# Designing a minibinder against TsaE

The target is the bacterial tRNA threonylcarbamoyladenosine biosynthesis protein TsaE.

Target sequence: MKDLPVTIHFNTLDELEKVSSELFKLGKDTPVWLFEGHMGAGKTTLIKALCKYLGVGSNVHSPTFSLVNEYVAEGNPVYHFDFYRIKDETEALDMGIEEYFDSGAYCFVEWPGKIESLWPAAYLYLNLRADENGMRILEVAKA

Starting binder sequence: SEEERRLIVLQAAVNKIKQAVLKTLIEEKGVSKEEAYKRVADVYERVSEEYSGEEGQFMLAREFRKLLEQ

Computed backbone of the complex, before any changes:
């Protein structure tokens, strides 16, 4: 069954380990994760928690001067993309993004709308926002 | 919201059309992978200049299918 969007609610950083566990269950065998949400919604904070859950030992930051950071989790690569400042989709194509997406490694992609033409056949779609009370609302769909 | 959920589902469906078109261009019509992706990116760029939301997704599907017409 293609998954219908499911909603996960959370308020605090303490909840992120449980949220991470739930997301890895939902995203089983779907290593490319697309993170939608406005600036400040908490996408990078969530990605840090996901990386920590996987066993990444290094500090995780959004790429500042590149489109991708590579981390290592127990000997396996984990890729964190941020396309906020991408000039056009050809820049992502030129870096060989389809090879990253085909690698089998987790790819956590911020601002994926900037490269919608390059989305892989299978992905986990995550939309993160805050409601009027500051509760984080994470909508998750598997394609 | 229900509208957001509907758009997410529609995006996934349109992405499947995109993938089928890419496969056909590359495997059946002999288009290089690089060129096939450039054609798909060009469709996305043209459609997004004029359309958004659900209408944009329907237009993407229509324009992707046109890439297969001779």
């Amino acid at each position: 069954m293609k998954d219908l969007p499911v909603t996960i609610h959370f308020n605090t950083l303490d909840e992120l380990e449980k949220v991470s566990s739930e997301l890895f269950k939902l995203g089983k065998d779907t290593p490319v994760w697309l993170f939608e949400g406005h600036m400040g919604a908490g996408k990078t904070t969530l990605i840090k928690a996901l990386c920590k859950y996987l066993g990444v030992g290094s500090n995780v930051h959004s790429p500042t001067f590149s489109l991708v950071n590579e981390y290592v989790a127990e000997g396996n690569p984990v890729y964190h993309f941020d396309f906020y400042r991408i000039k056009d989709e050809t820049e992502a194509l030129d870096m060989g993004i389809e090879e990253y997406f085909d690698s089998g490694a987790y790819c956590f992609v911020e601002w994926p709308g900037k490269i919608e033409s390059l989305w892989p056949a299978a992905y986990l779609y995550l939309n993160l926002r805050a409601d009027e009370n500051g509760m984080r609302i994470l909508e998750v769909a598997k394609a | 919201s229900e509208e957001e959920r509907r758009l997410i589902v529609l995006q996934a469906a349109v992405n499947k059309i995109k993938q089928a078109v890419l496969k056909t261009l590359i495997e059946e019509k002999g288009v290089s992978k690089e060129e096939a992706y450039k054609r798909v990116a060009d469709v996305y760029e043209r459609v997004s200049e004029e359309y958004s939301g659900e209408e944009g997704q329907f237009m993407l599907a229509r324009e992707f299918r046109k890439l297969l017409e001779q």

All structures and effects on binding are computed, not measured.

## 1. Y37K/E49K/S52E

Binder Tyr37, in helix 2, rests against target Leu93 and Leu118, while binder Glu49 and Ser52 make no lasting contact. Under Y37K/E49K/S52E, the interface is predicted to become weaker, and the starting sequence remains the working design. No reliable bound structure emerges. Lost packing against the leucines may contribute, but the three changes cannot be judged separately.

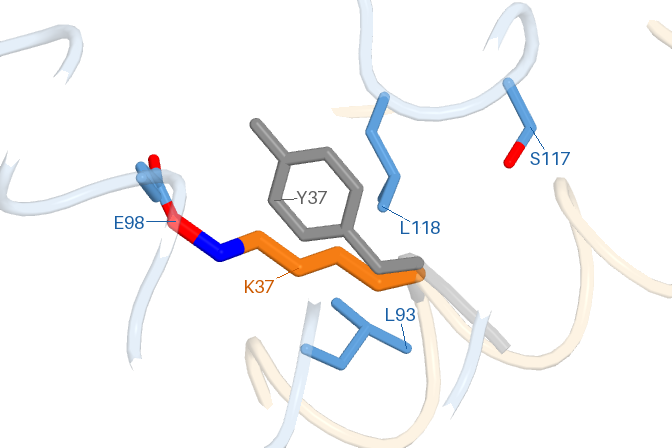
Y37K, with the old side chain in gray, the new one in orange, and target Leu93, Glu98, Ser117 and Leu118 in blue. Only one of the repeated predictions is pictured each time, with dashes for its possible hydrogen bonds; the text follows the consensus of the predictions, so the two can differ.

## 2. Q11F

Binder Gln11, in helix 1, only grazes target Glu116, Trp119, Tyr123 and Tyr125. Computed against the working design, Q11F is positive for binding and is kept. Phe11 packs against target Glu116, Trp119 and Tyr125. Its broad, nonpolar ring probably fills a largely aromatic patch that glutamine leaves loosely covered.

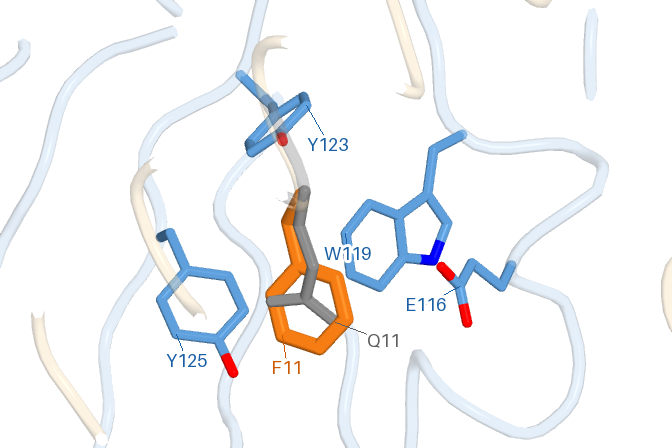
Q11F among target Glu116, Trp119, Tyr123 and Tyr125.

## 3. I8L/F11L/Q19M

Along binder helix 1, Ile8 touches target Tyr125, Phe11 covers the aromatic patch, and Gln19 hydrogen-bonds to the backbone of target Trp119 while touching Ala121. Introduce I8L/F11L/Q19M and the result is a large decline in predicted binding, so the changes are dropped. The binder cannot be placed with confidence. Altered packing and the loss of glutamine's amide are both plausible causes.

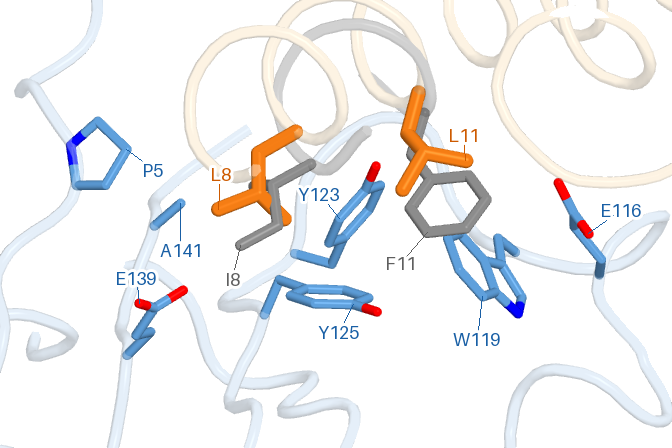
F11L and I8L laid onto the earlier pose, near target Pro5, Trp119, Tyr123 and Tyr125.

## 4. Y37Q

This variant changes only binder Tyr37, the ring lying against target Leu93 and Leu118. The predicted binding outcome for Y37Q, compared with the working design, is a large loss, and the change is discarded. No convincing complex forms in the model. Glutamine presumably gives up the ring's packing and supplies nothing in exchange.

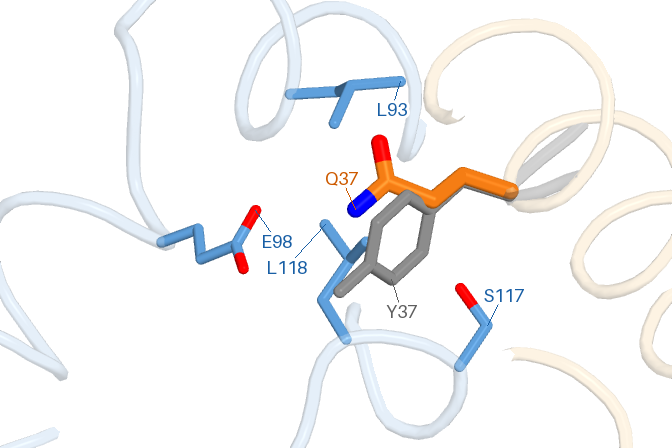
Y37Q laid onto the earlier pose, beside target Leu93, Glu98 and Leu118.

## 5. A12V

Binder Ala12, in helix 1, lightly brushes target Tyr123 and Ala143. Under A12V, the interface is expected to become much weaker, so alanine stays. The bound arrangement is uncertain, but valine branches close to the backbone and may hold the helix away from the target.

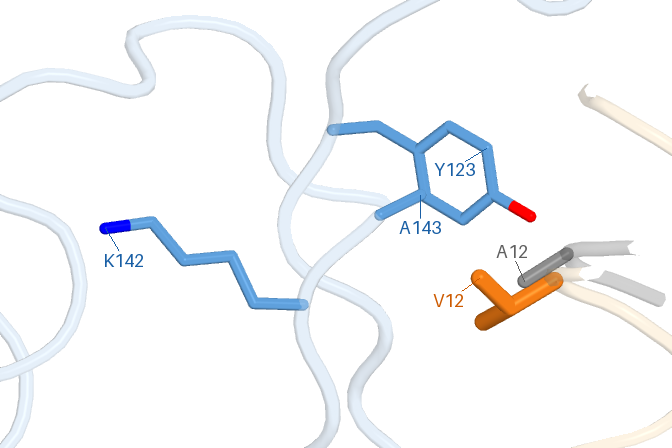
A12V beside target Tyr123, Lys142 and Ala143.

## 6. Y37R

Here a long, positively charged side chain replaces binder Tyr37, which contacts target Leu93 and Leu118. Computed against the working design, Y37R is strongly positive for binding and joins Q11F. Arg37 lies against target Glu98 and forms a salt bridge with it, while binder Lys33 loses its own bridge to that glutamate. The new pairing apparently outweighs both the old bridge and the leucine contacts.

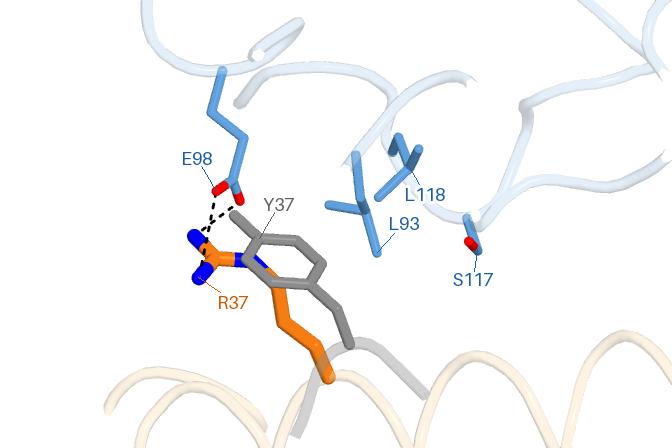
Y37R with target Leu93, Glu98, Ser117 and Leu118.

## 7. Q19W

Binder Gln19 hydrogen-bonds to the target backbone at Trp119 and sits against Ala121. Introduce Q19W and predicted binding falls steeply, so glutamine is retained. The model finds no dependable placement. A bulky indole probably cannot reproduce the amide's hydrogen bond in the space beside this target loop.

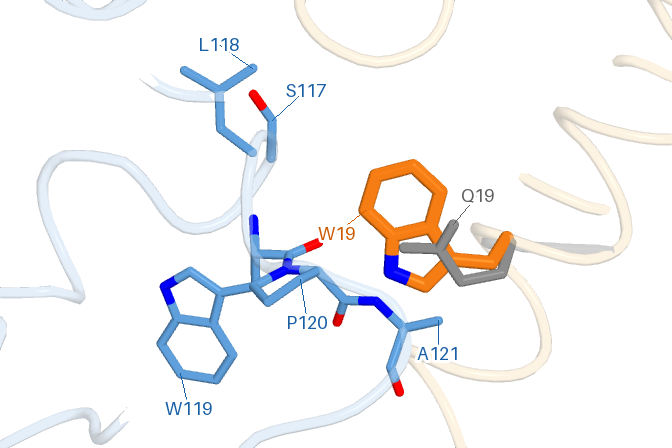
Q19W laid onto the earlier pose, near target Trp119, Pro120 and Ala121.

## 8. A41M

Binder Ala41, in helix 2, scarcely reaches target Glu89 and Ser117. The predicted outcome for A41M is about even with the working design, and the change is not adopted. Met41 does pack against target Glu89 and Leu93. The contacts alone do not explain why this brings no benefit.

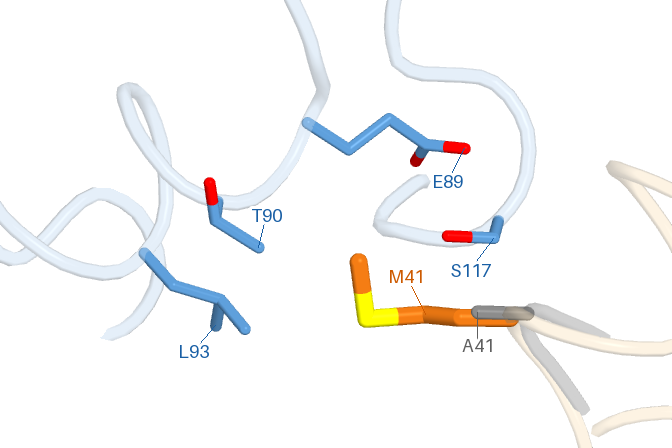
A41M with target Glu89, Thr90, Leu93 and Ser117.

## 9. R37K

Binder Arg37 packs and pairs with target Glu98, and lysine carries the same charge. Under R37K, the modelled interface becomes weaker, so arginine stays. Lys37 preserves both the packing and the salt bridge. Elsewhere, binder Arg5 gains packing against target Glu139, and the backbone of binder Ala12 loses a hydrogen bond to target Tyr123. Arginine's longer reach and broader charged group may position the whole binder more favorably.

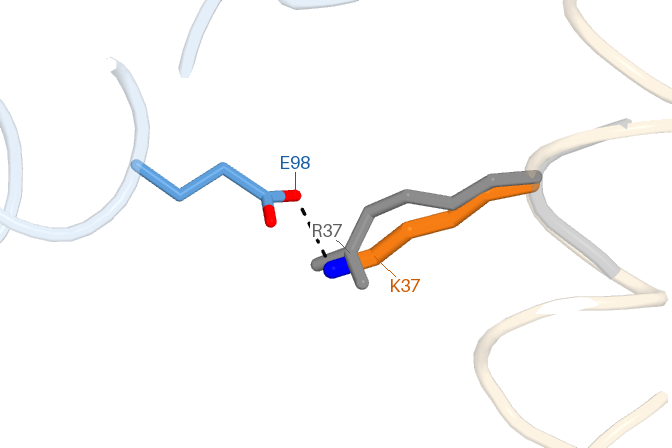
R37K opposite target Glu98.

## 10. R5Y

Binder Arg5, in helix 1, touches target Pro5, hydrogen-bonds to its backbone and to Thr7, and forms a salt bridge with Glu139. Computed against the working design, R5Y is strongly negative for binding and is rejected. Tyr5 packs against target Leu4 and Pro5 but makes none of those polar contacts, and the bond from binder Ala12 to target Tyr123 disappears. Packing alone seems a poor substitute for this network.

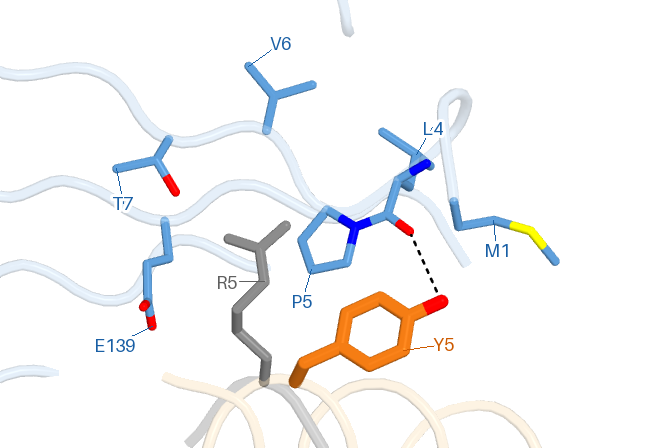
R5Y near target Leu4, Pro5, Thr7 and Glu139.

## 11. Y44M

Binder Tyr44, in helix 2, lies across Glu116 and Ser117 in a target helix. Introduce Y44M and the prediction is a sharp decline in binding, so tyrosine remains. No trustworthy bound structure results. Flexible methionine may lack the flat surface needed to cover these residues.

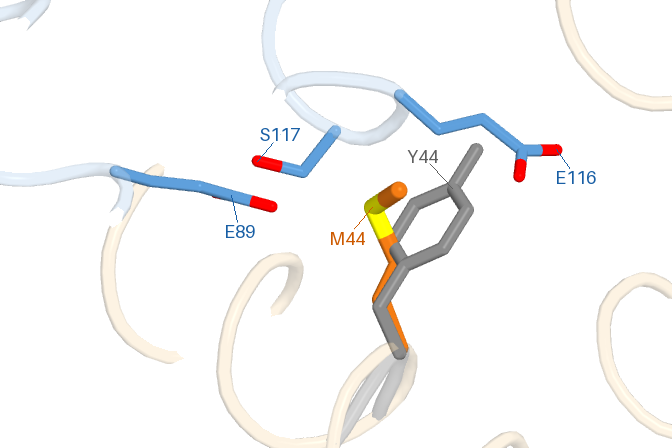
Y44M laid onto the earlier pose, beside target Glu89, Glu116 and Ser117.

## 12. N15V

Binder Asn15, in helix 1, hydrogen-bonds to the backbone of target Pro120 and leans on Tyr123. Relative to the working design, the predicted outcome for N15V is a large loss, and the change is set aside. The binder's position is unresolved. Valine's side chain cannot hydrogen-bond, so it would likely leave the target carbonyl without a partner.

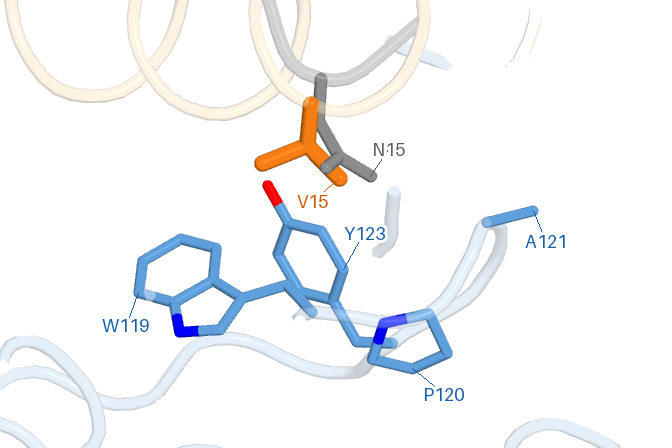
N15V laid onto the earlier pose, near target Pro120 and Tyr123.

## 13. N15T/Q19M/Y44E

Binder Asn15 and Gln19 bond to the target backbone at Pro120 and Trp119, while binder Tyr44 covers target Glu116 and Ser117. Under N15T/Q19M/Y44E, the interface is predicted to become far weaker, and none of the changes is kept. No reliable complex emerges. Removing both amides could hurt, as could placing a negative charge near target Glu116, but this variant does not separate the effects.

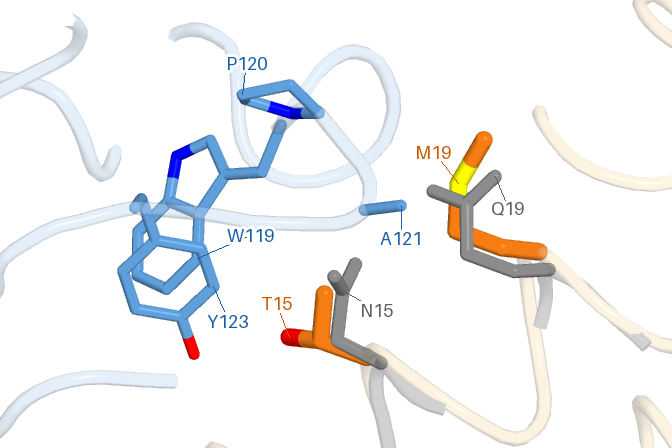
N15T and Q19M laid onto the earlier pose, with target Trp119, Pro120, Ala121 and Tyr123.

## 14. A12W

In the working design, binder Ala12 touches target Met1, and its backbone hydrogen-bonds to target Tyr123. The computed effect of A12W on binding is strongly negative, so alanine is retained. The model cannot settle on a placement. Together with A12V, this suggests that the helix passes too close to the target to accommodate a larger side chain.

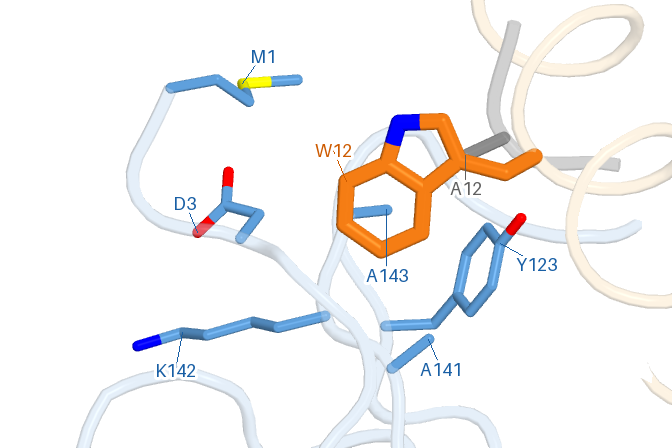
A12W among target Met1, Tyr123, Ala141 and Ala143.

## 15. E3A/E4Q/G56R

In binder helix 1, Glu3 has no persistent contact and Glu4 forms a salt bridge with target Arg129. Binder Gly56, in helix 3, has no regular partner. Introduce E3A/E4Q/G56R and predicted binding improves, so all three changes are carried forward.

Ala3 still has no partner, Gln4 only skims target Tyr125 and Asn127, and Arg56 forms a salt bridge with target Glu116. The new bridge may help, as may reducing the binder's negative charge near a glutamate-rich site. No single change can be given the credit.

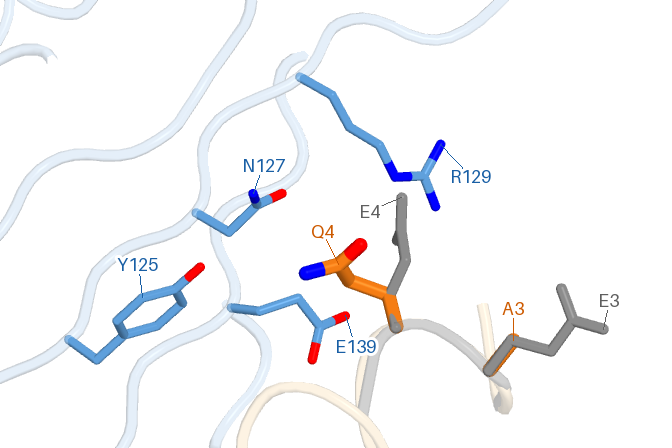
E4Q and E3A with target Tyr125, Asn127, Arg129 and Glu139.

## 16. K18I

Binder Lys18, in helix 1, hydrogen-bonds to the target backbone at Glu116, Ser117 and Trp119, and rests on Ser117. The predicted outcome for K18I, set against the working design, is a heavy loss, so lysine stays. The complex is no longer well defined. Lysine's ammonium group probably caps carbonyls at the end of the target helix, which short, nonpolar isoleucine cannot do.

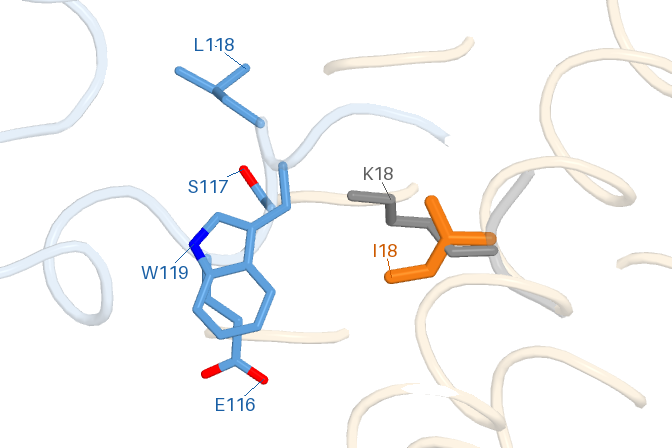
K18I laid onto the earlier pose, beside target Glu116, Ser117, Leu118 and Trp119.

## 17. Y44A

This change removes the ring of binder Tyr44 from target Glu116 and Ser117. Under Y44A, the interface is expected to become much weaker, and the working design stands. Ala44 hardly reaches target Ser117. Binder Arg37 gains contact with target Leu93, but binder Arg5 and Lys18 lose hydrogen bonds to the target backbone at Pro5 and Glu116, respectively. The ring may therefore brace contacts well beyond its own.

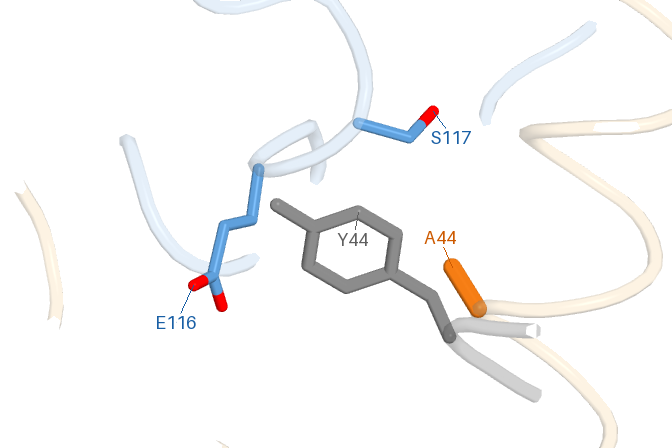
Y44A opposite target Glu116 and Ser117.

## 18. S1D

Ser1, at the binder's amino terminus, makes only glancing contact with target Arg129. Computed against the working design, S1D is essentially flat for binding and is not kept. Asp1 makes the same faint contact without a salt bridge, perhaps because the chain end is too mobile to hold one.

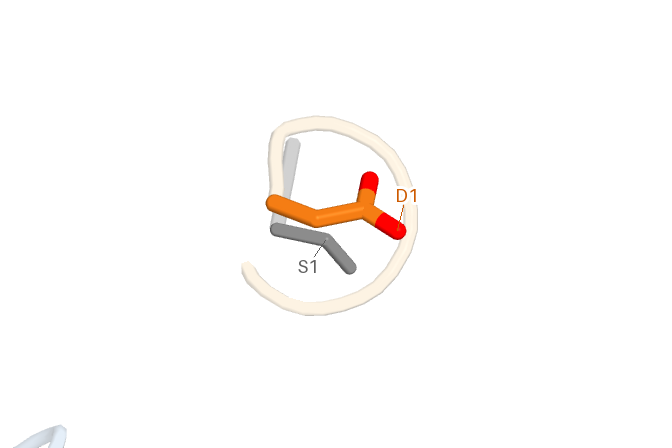
S1D, with no target residue close enough to be drawn.

## 19. N15M

Binder Asn15 bonds to the backbone of target Pro120 and packs against Tyr123. Introduce N15M and predicted binding drops sharply, so asparagine remains. No credible bound arrangement is found. Since both branched valine and flexible methionine fare badly, the compact polar amide is probably what matters.

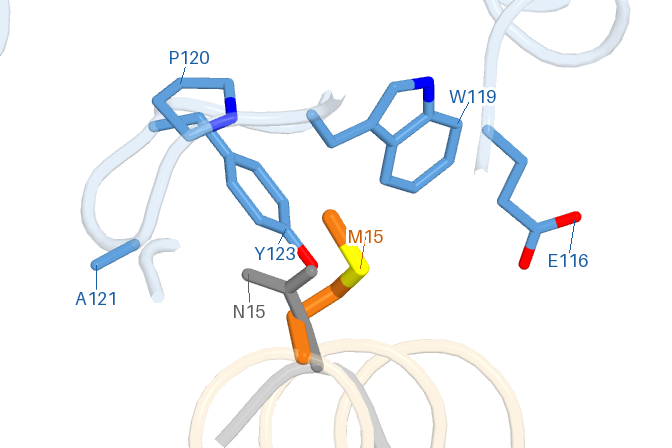
N15M near target Trp119, Pro120, Ala121 and Tyr123.

## The final design and what TsaE favors

The best design carries E3A/E4Q/Q11F/Y37R/G56R. It is predicted to bind far better than the starting design, and its interface is modelled with confidence.

Final binder sequence: SEAQRRLIVLFAAVNKIKQAVLKTLIEEKGVSKEEARKRVADVYERVSEEYSGEERQFMLAREFRKLLEQ

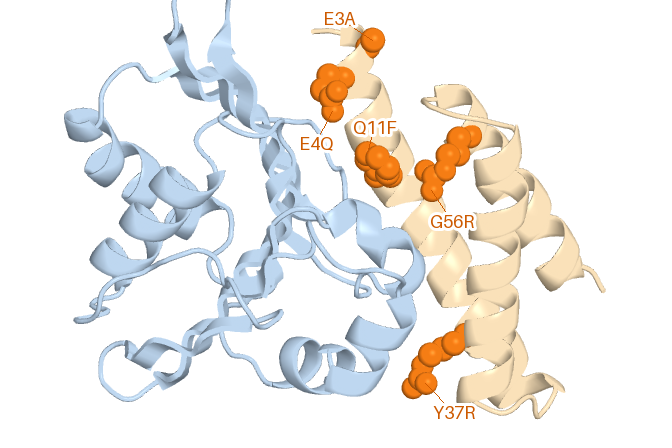
The final complex, with the target in pale blue, the binder in pale orange, and side chains that differ from the start as orange spheres.

The predictions favor a binder whose first helix combines close packing with well-placed polar groups. Aromatic Phe11 covers target Glu116, Trp119 and Tyr125, nonpolar Ile8 packs against target Pro5, Tyr125 and Glu139, and small Ala12 sits close to target Tyr123. Binder Asn15, Lys18 and Gln19 supply hydrogen bonds to the target backbone between Glu116 and Pro120, while binder Arg5 links target Pro5, Thr7 and Glu139.

On the other binder helices, the predictions favor arginine at 37 to pair with target Glu98, and tyrosine at 44 to cover target Glu116 and Ser117. Binder Arg56 and Gln57 add polar contacts to target Glu116, although their individual value, like that of Ile8, is untested.

The computed outcomes argue against enlarging binder Ala12, putting hydrophobic side chains at 15, 18 or 19, trading Arg5 for tyrosine, or removing the ring at 44. Even lysine at 37, which keeps the charge and the salt bridge, is predicted to bind less well than arginine.